# A nanobody against a methionine-centred surface of thioredoxin

A methionine on a helix of thioredoxin, the small redox protein that served as the target, lay at the heart of this site. Several nonpolar side chains of the binder, a nanobody, gathered around it.

Target sequence: MLIFIPMTVKFLDFWAPWCSPCKMMNPILEELKKEWGDKVEVVEINVDENPSEAQKYGVMSIPTYVIEKDGKEIGRKIGVTSKEELNKLALS

Starting nanobody: QLQLVESGGGLVQAGGSLRLSCTASGSARLMGWFRQGPGKEREFVAVIFVEDGSAYYVDSVKGRFTISRDNAKNTLYLQMNSLKSEDTAVYYCAAVPLSDPFSDYWGKGTRVTVSS

Co-folded model of the target and the binder:
């Protein structure tokens, strides 16, 4: 039996229903979710429904992607971002 | 401002093929095709990242449609094979500019009608 303490990686997706570039990213994000599996928890944050979360992270523009490891922000990407760049950030 | 000009729409029989084109006036990071059928909301069809050419499709068109780009001509293509009546729609080209990753621009659309 192997005992390990998993590091928790969260990928925060700040978006809104009125954000067309956010919607263009949806198919890329769906592929990333499948590839990441349990390694990365994807949390989708609708900024219209969660203004306090957007404020907490200082999100001024969408889409914005924030990566946390063990509750600590390790980086972010602002605006439409390639799969390769998001993958590098989440798995760094 | 990014301008997008579509062409290649028309009437085609079910099982047939059609190629749509979209010429962009400037550099884009992400380009794609969307469509709006009669009485339906606009839906995603395919997108391509300009830098690495990676492409993504809605499930209903996988294996039948191919998105591609000619970088020298700054032109986006959608090759549509094995067309079905359900593919009847106005097809829109969309792009996110390289200079502004929070904005999107849209063409006026090109109509595709698939007859049985």
């Amino acid at each position: 039996m192997l005992i390990f303490i998993p590091m928790t990686v969260k990928f925060l997706d700040f978006w809104a229903p009125w954000c067309s570039p956010c919607k263009m990213m949806n198919p890329i994000l769906e592929e990333l979710k499948k590839e990441w599996g349990d390694k990365v928890e994807v949390v989708e944050i609708n900024v219209d429904e969660n203004p306090s979360e957007a404020q907490k992270y200082g999100v001024m523009s969408i889409p914005t992607y924030v990566i946390e490891k063990d509750g600590k922000e390790i980086g972010r990407k602002i605006g439409v971002t390639s799969k390769e760049e998001l993958n590098k950030l989440a798995l760094s | 401002q990014l301008q997008l000009v579509e062409s290649g729409g028309g009437l085609v029989q079910a099982g047939g093929s059609l190629r749509l084109s979209c010429t962009a006036s400037g550099s884009a990071r992400l380009m794609g095709w969307f469509r709006q059928g009669p009485g339906k909301e606009r839906e995603f069809v395919a997108v391509i990242f300009v830098e690495d050419g990676s492409a993504y499709y809605v499930d209903s068109v996988k294996g039948r449609f191919t998105i591609s780009r000619d970088n020298a001509k700054n032109t986006l293509y959608l090759q549509m094979n094995s067309l079905k009546s359900e593919d009847t729609a106005v097809y829109y080209c969309a792009a996110v500019p390289l200079s502004d990753p929070f904005s999107d621009y849209w063409g006026k659309g090109t109509r595709v009608t698939v007859s049985s």

That methionine, target M24, was met by binder L30, F34 and V96. The site also included helical residues from S20 to E31 and loops around I62 and V80. Numbering runs sequentially along each chain and follows no antibody scheme. However plausible, all structures and binding effects described here were computed, not measured. Each mutant was built on the best design so far and compared with it.

## The helix face and its S20–P21 end

F49L shortened a binder side chain that lay against target M25, I28, V80, T81 and S82. The predicted effect on affinity was severely detrimental. No reliable binding mode emerged, which suggested that leucine could not span helix and loop as the ring had.

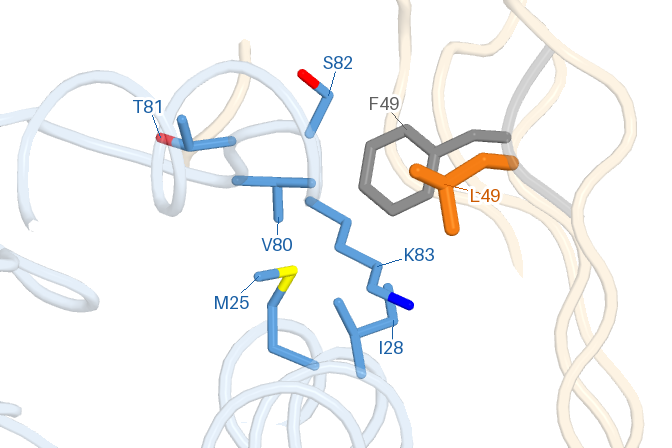
F49L is shown with the old side chain in gray, the new one in orange, and target M25, I28 and V80–K83 in blue. In every panel, a dashed line is a polar contact in that particular model; a bond that most other predictions lack is treated as absent in the text.

D104A removed a binder carboxylate that rested on target S20 and P21. With this substitution, recognition of the target was expected to improve greatly, and it was carried forward. Alanine kept both contacts, and binder V47 now reached target M24. The likely benefit was that a charged group no longer had to shed water against uncharged partners.

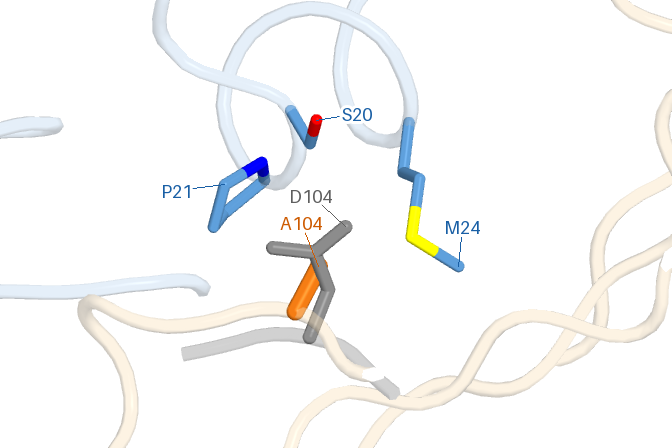
D104A is shown beside target S20, P21 and M24.

F49Y/P101F added a hydroxyl to the ring against target M25, I28, T81 and S82, and replaced a proline that touched target G79 and shared a backbone hydrogen bond with V80. The pair greatly weakened predicted binding. F101 preserved the proline's contacts, whereas Y49 left target M25 and hydrogen-bonded to the backbone of T81 and K83. Binder Y56 also lost target P27. The hydroxyl may have displaced the ring, although neither substitution was tested alone.

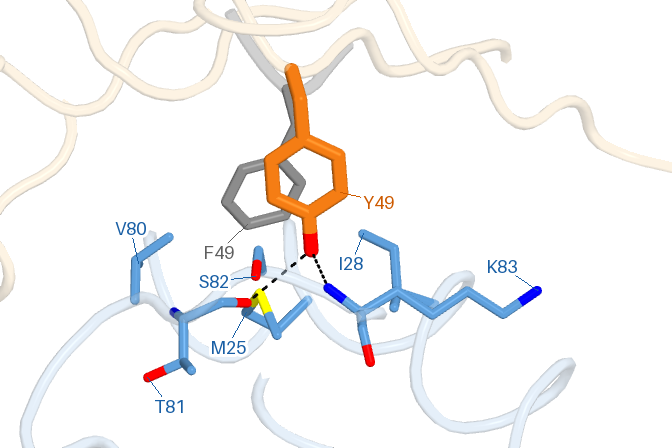
F49Y is shown among target M25, I28 and V80–K83.

## The charged rim at K83–E85

D52S removed a binder acid that lay near target E84. The computed change in binding was negligible, and aspartate stayed. Serine found no lasting partner, and binder F49 lost target M25. Any repulsion between the acids had probably been softened by water.

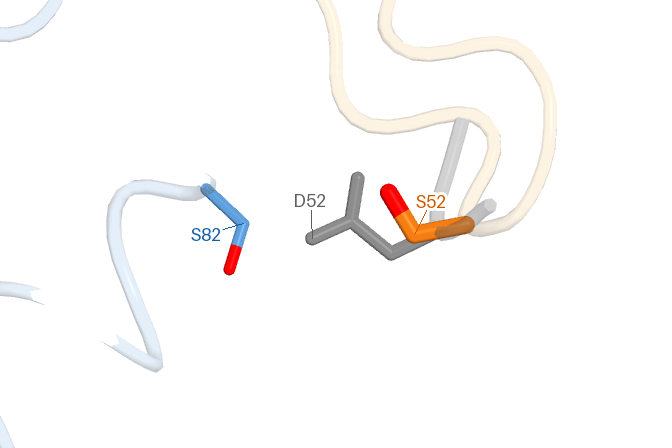
D52S is shown near target S82.

S54R placed a long, positive side chain where serine had made no lasting contact. Predicted affinity went up, and the substitution was kept. The contacts did not explain the gain: R54 lay near the likewise positive target K83, and binder F49 lost target M25 and I28, although binder D52 was no longer close to target E84.

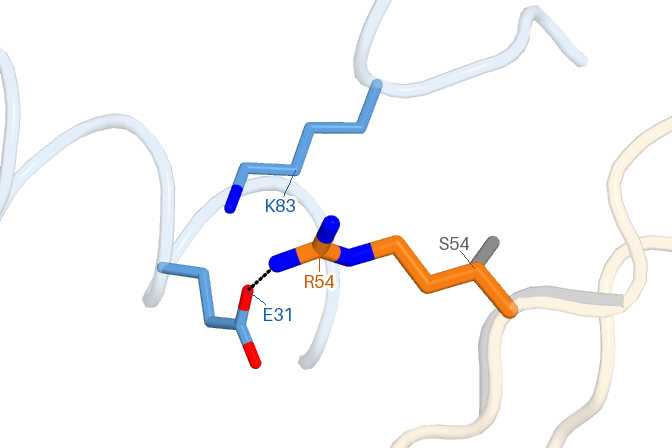
S54R is shown with target E31 and K83.

## The surface around P21 and M24

V96F enlarged a binder residue nestled against target P21 and V80. Here the substitution sharply lowered predicted binding. The complex could not be modelled with confidence, probably because a phenyl ring exceeded the space that valine had filled.

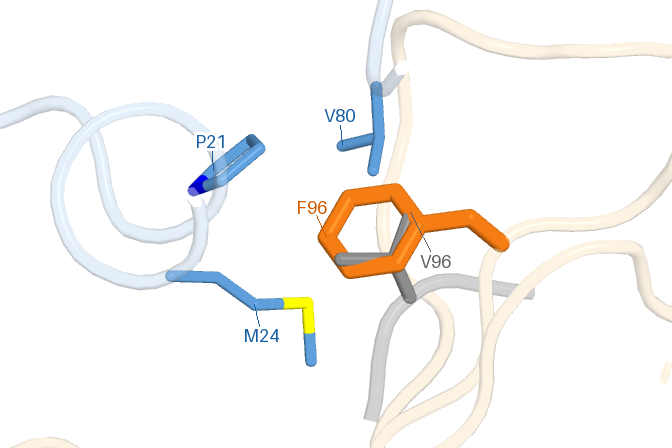
V96F is shown with target P21, M24 and V80.

A95I added a branched side chain where alanine had only grazed target M24. The expected effect on affinity was detrimental. Isoleucine made no persistent contact with the target, so the cost may have arisen in the nanobody's own packing.

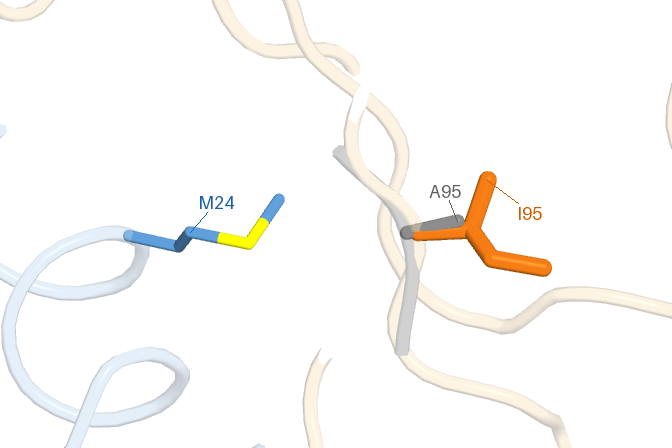
A95I is shown near target M24.

S103Y replaced a serine at the fringe of target P21. With tyrosine in place, recognition was predicted to deteriorate. The ring made no more than the same glancing contact, leaving the cause unclear.

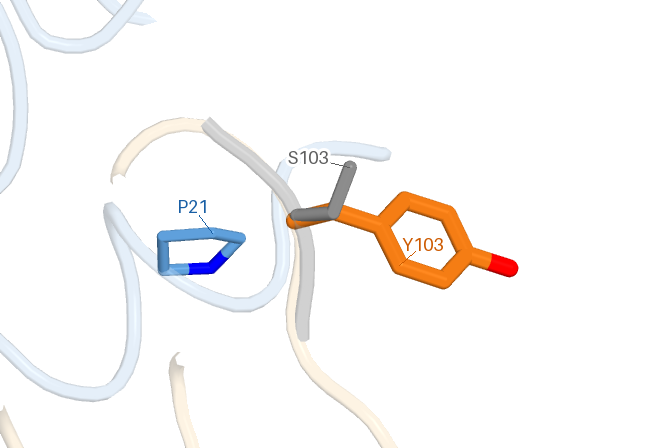
S103Y is shown beside target P21.

S103Y/A104D combined that substitution with the return of aspartate where alanine touched target S20 and P21. The pair greatly weakened modelled binding, and no dependable arrangement was found. The loss exceeded that of S103Y alone, consistent with a penalty for charge at binder position 104.

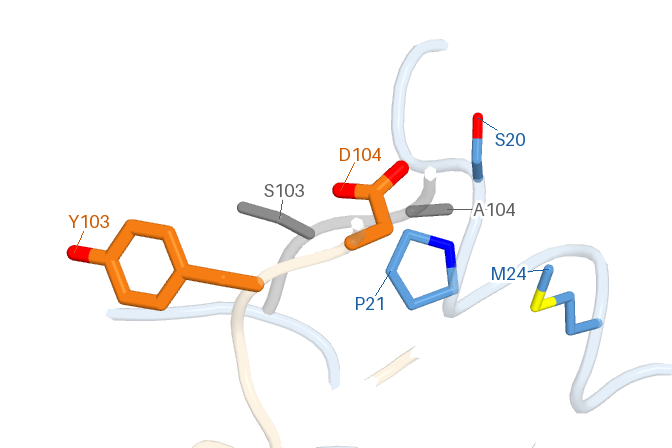
S103Y/A104D is shown with target S20, P21 and M24.

## The flanks at E31 and I62

Y56W/F102T altered a tyrosine lying on target P27, I28 and E31, and a phenylalanine touching target S61, I62, I78 and G79. The predicted change in binding was an increase, and both substitutions were carried forward. W56 retained the tyrosine's partners, reached target K83 and hydrogen-bonded to E31, while T102 kept only target S61 and I62. The broader indole may have covered the helix better, but the gain could not be assigned to either substitution alone.

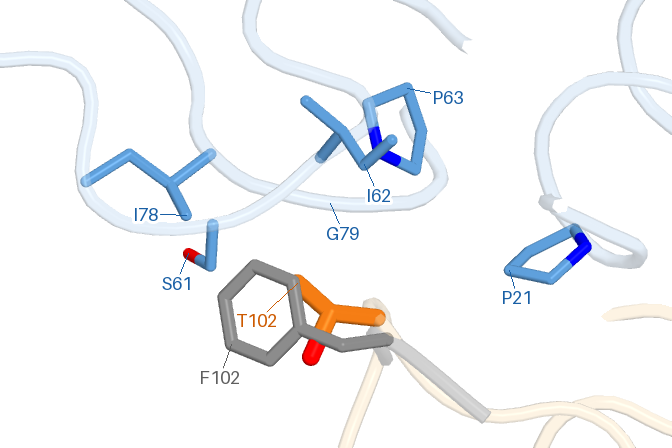
F102T is shown with target P21, S61–P63, I78 and G79.

## Along the helix bearing M24 and M25

L30I/A104Y reshaped a leucine that touched target M24, M25 and V80, and enlarged the alanine on target S20 and P21. Computed affinity went far down. No trustworthy complex resulted. Either branching close to the backbone at position 30 or bulk at position 104 could have spoiled the fit.

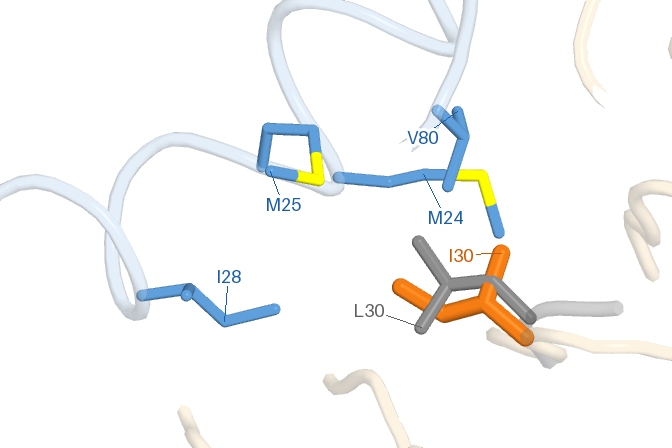
L30I is shown among target M24, M25, I28 and V80.

G32M introduced a side chain where glycine had just brushed target M24. Here the substitution lowered predicted binding steeply. The new methionine lay against target M24, but binder L30 lost target M24 and M25, and binder V47 also lost M24. Glycine had apparently left room for the target methionine to settle among those residues.

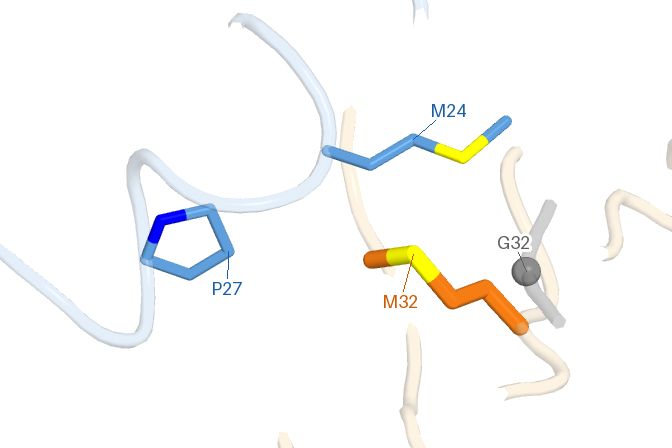
G32M is shown beside target M24 and P27.

W56Y/A104D reverted both the tryptophan on target P27, I28, E31 and K83 and the alanine on target S20 and P21. The modelled effect on affinity was strongly detrimental. Y56 lost target K83 but still hydrogen-bonded to E31, so that bond did not require tryptophan. D104 kept the alanine's partners, yet binder W106 lost its hydrogen bond to target S20, and binder L30 and A94 lost target M25 and M24, respectively. Given the earlier mutants, aspartate was the likelier culprit, though tyrosine may have contributed.

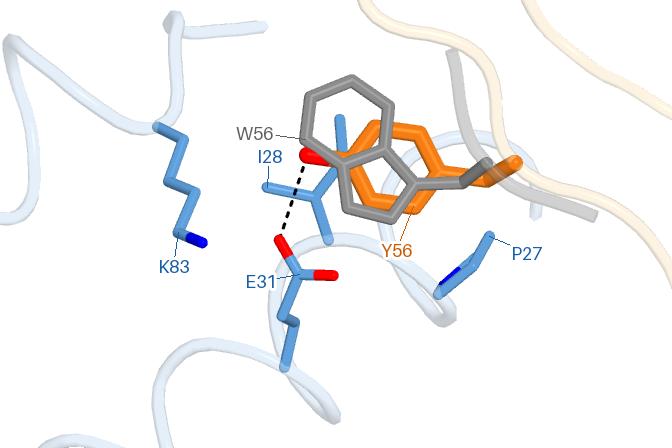
W56Y is shown with target P27, I28, E31 and K83.

L30W put an indole in place of the leucine among target M24, M25 and V80. With this substitution, recognition was expected to deteriorate severely. The nanobody found no convincing placement, presumably because this recess was too tight for tryptophan.

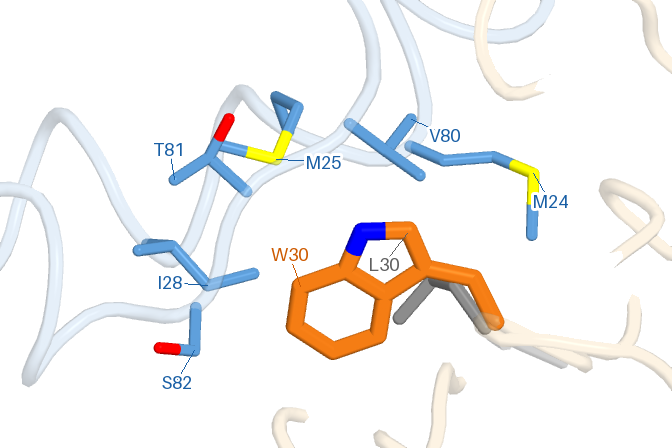
L30W is shown among target M24, M25, I28 and V80–S82.

## The V80 loop and the adjoining helix

R29Y/P97L replaced an arginine resting on target V80 and a proline with no regular target partner. The pair weakened predicted binding. Y29 still touched target V80 and L97 remained unengaged. Binder F34 gained target K23, while binder L30 lost target M25 and binder A104 lost target S20. Removing proline may have loosened its loop, but the two effects were not separated.

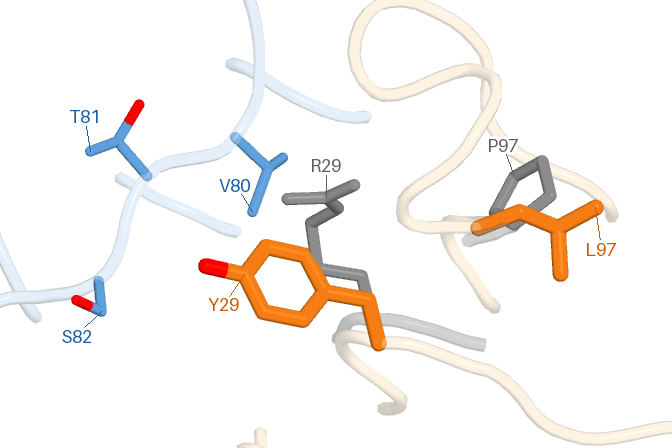
R29Y/P97L is shown with target V80, T81 and S82.

P101K replaced the proline that lay on target G79 and V80 and hydrogen-bonded to the V80 backbone. Essentially no change in binding was computed, and proline stayed. Lysine kept all these interactions, as might be expected of a contact that relied mainly on backbone atoms.

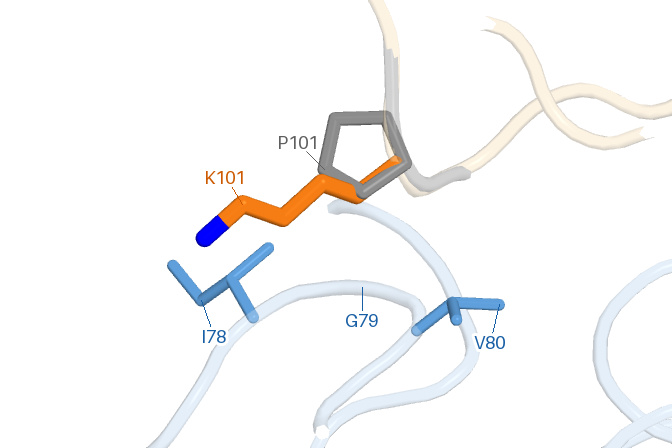
P101K is shown beside target I78, G79 and V80.

E51Y removed a binder acid close to target E85. Predicted affinity stayed about level, and the substitution was not kept. Tyrosine found no stable partner, while target M25 exchanged its contact with binder L30 for one with F49. As with D52S, relieving like charges at this rim seemed to matter little.

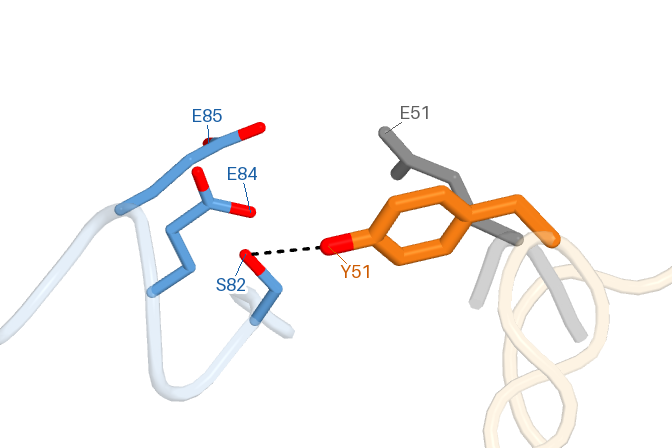
E51Y is shown with target S82, E84 and E85.

## The interface as a whole

The best design overall carried S54R/Y56W/F102T/D104A and was predicted to bind far better than the starting nanobody, with a confidently modelled interface.

Final nanobody: QLQLVESGGGLVQAGGSLRLSCTASGSARLMGWFRQGPGKEREFVAVIFVEDGRAWYVDSVKGRFTISRDNAKNTLYLQMNSLKSEDTAVYYCAAVPLSDPTSAYWGKGTRVTVSS

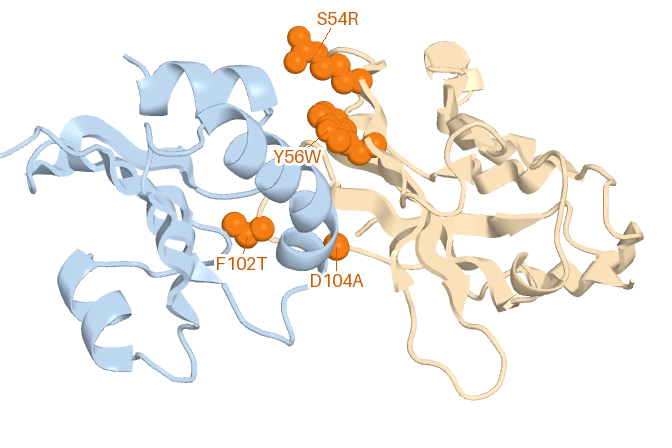
The final complex is shown with the target in pale blue, the binder in pale orange, and the side chains of S54R/Y56W/F102T/D104A as orange spheres.

The predictions favored a closely fitted nonpolar surface over target M24, I28 and V80. On the binder, this meant leucine at 30, phenylalanine at 49 and valine at 96, with glycine at 32 leaving room for the methionine. They favored small, uncharged alanine at 104 against target S20 and P21, tryptophan at 56 together with threonine at 102, and arginine at 54 for reasons that remained unclear. Binder position 101 supplied a backbone hydrogen bond to target V80 and accepted either proline or lysine.

The predictions disfavored aspartate at binder position 104, loss of the ring at 49, and added bulk at 30, 32, 95, 96 or 103. Removing the binder acids at 51 or 52 offered no expected gain.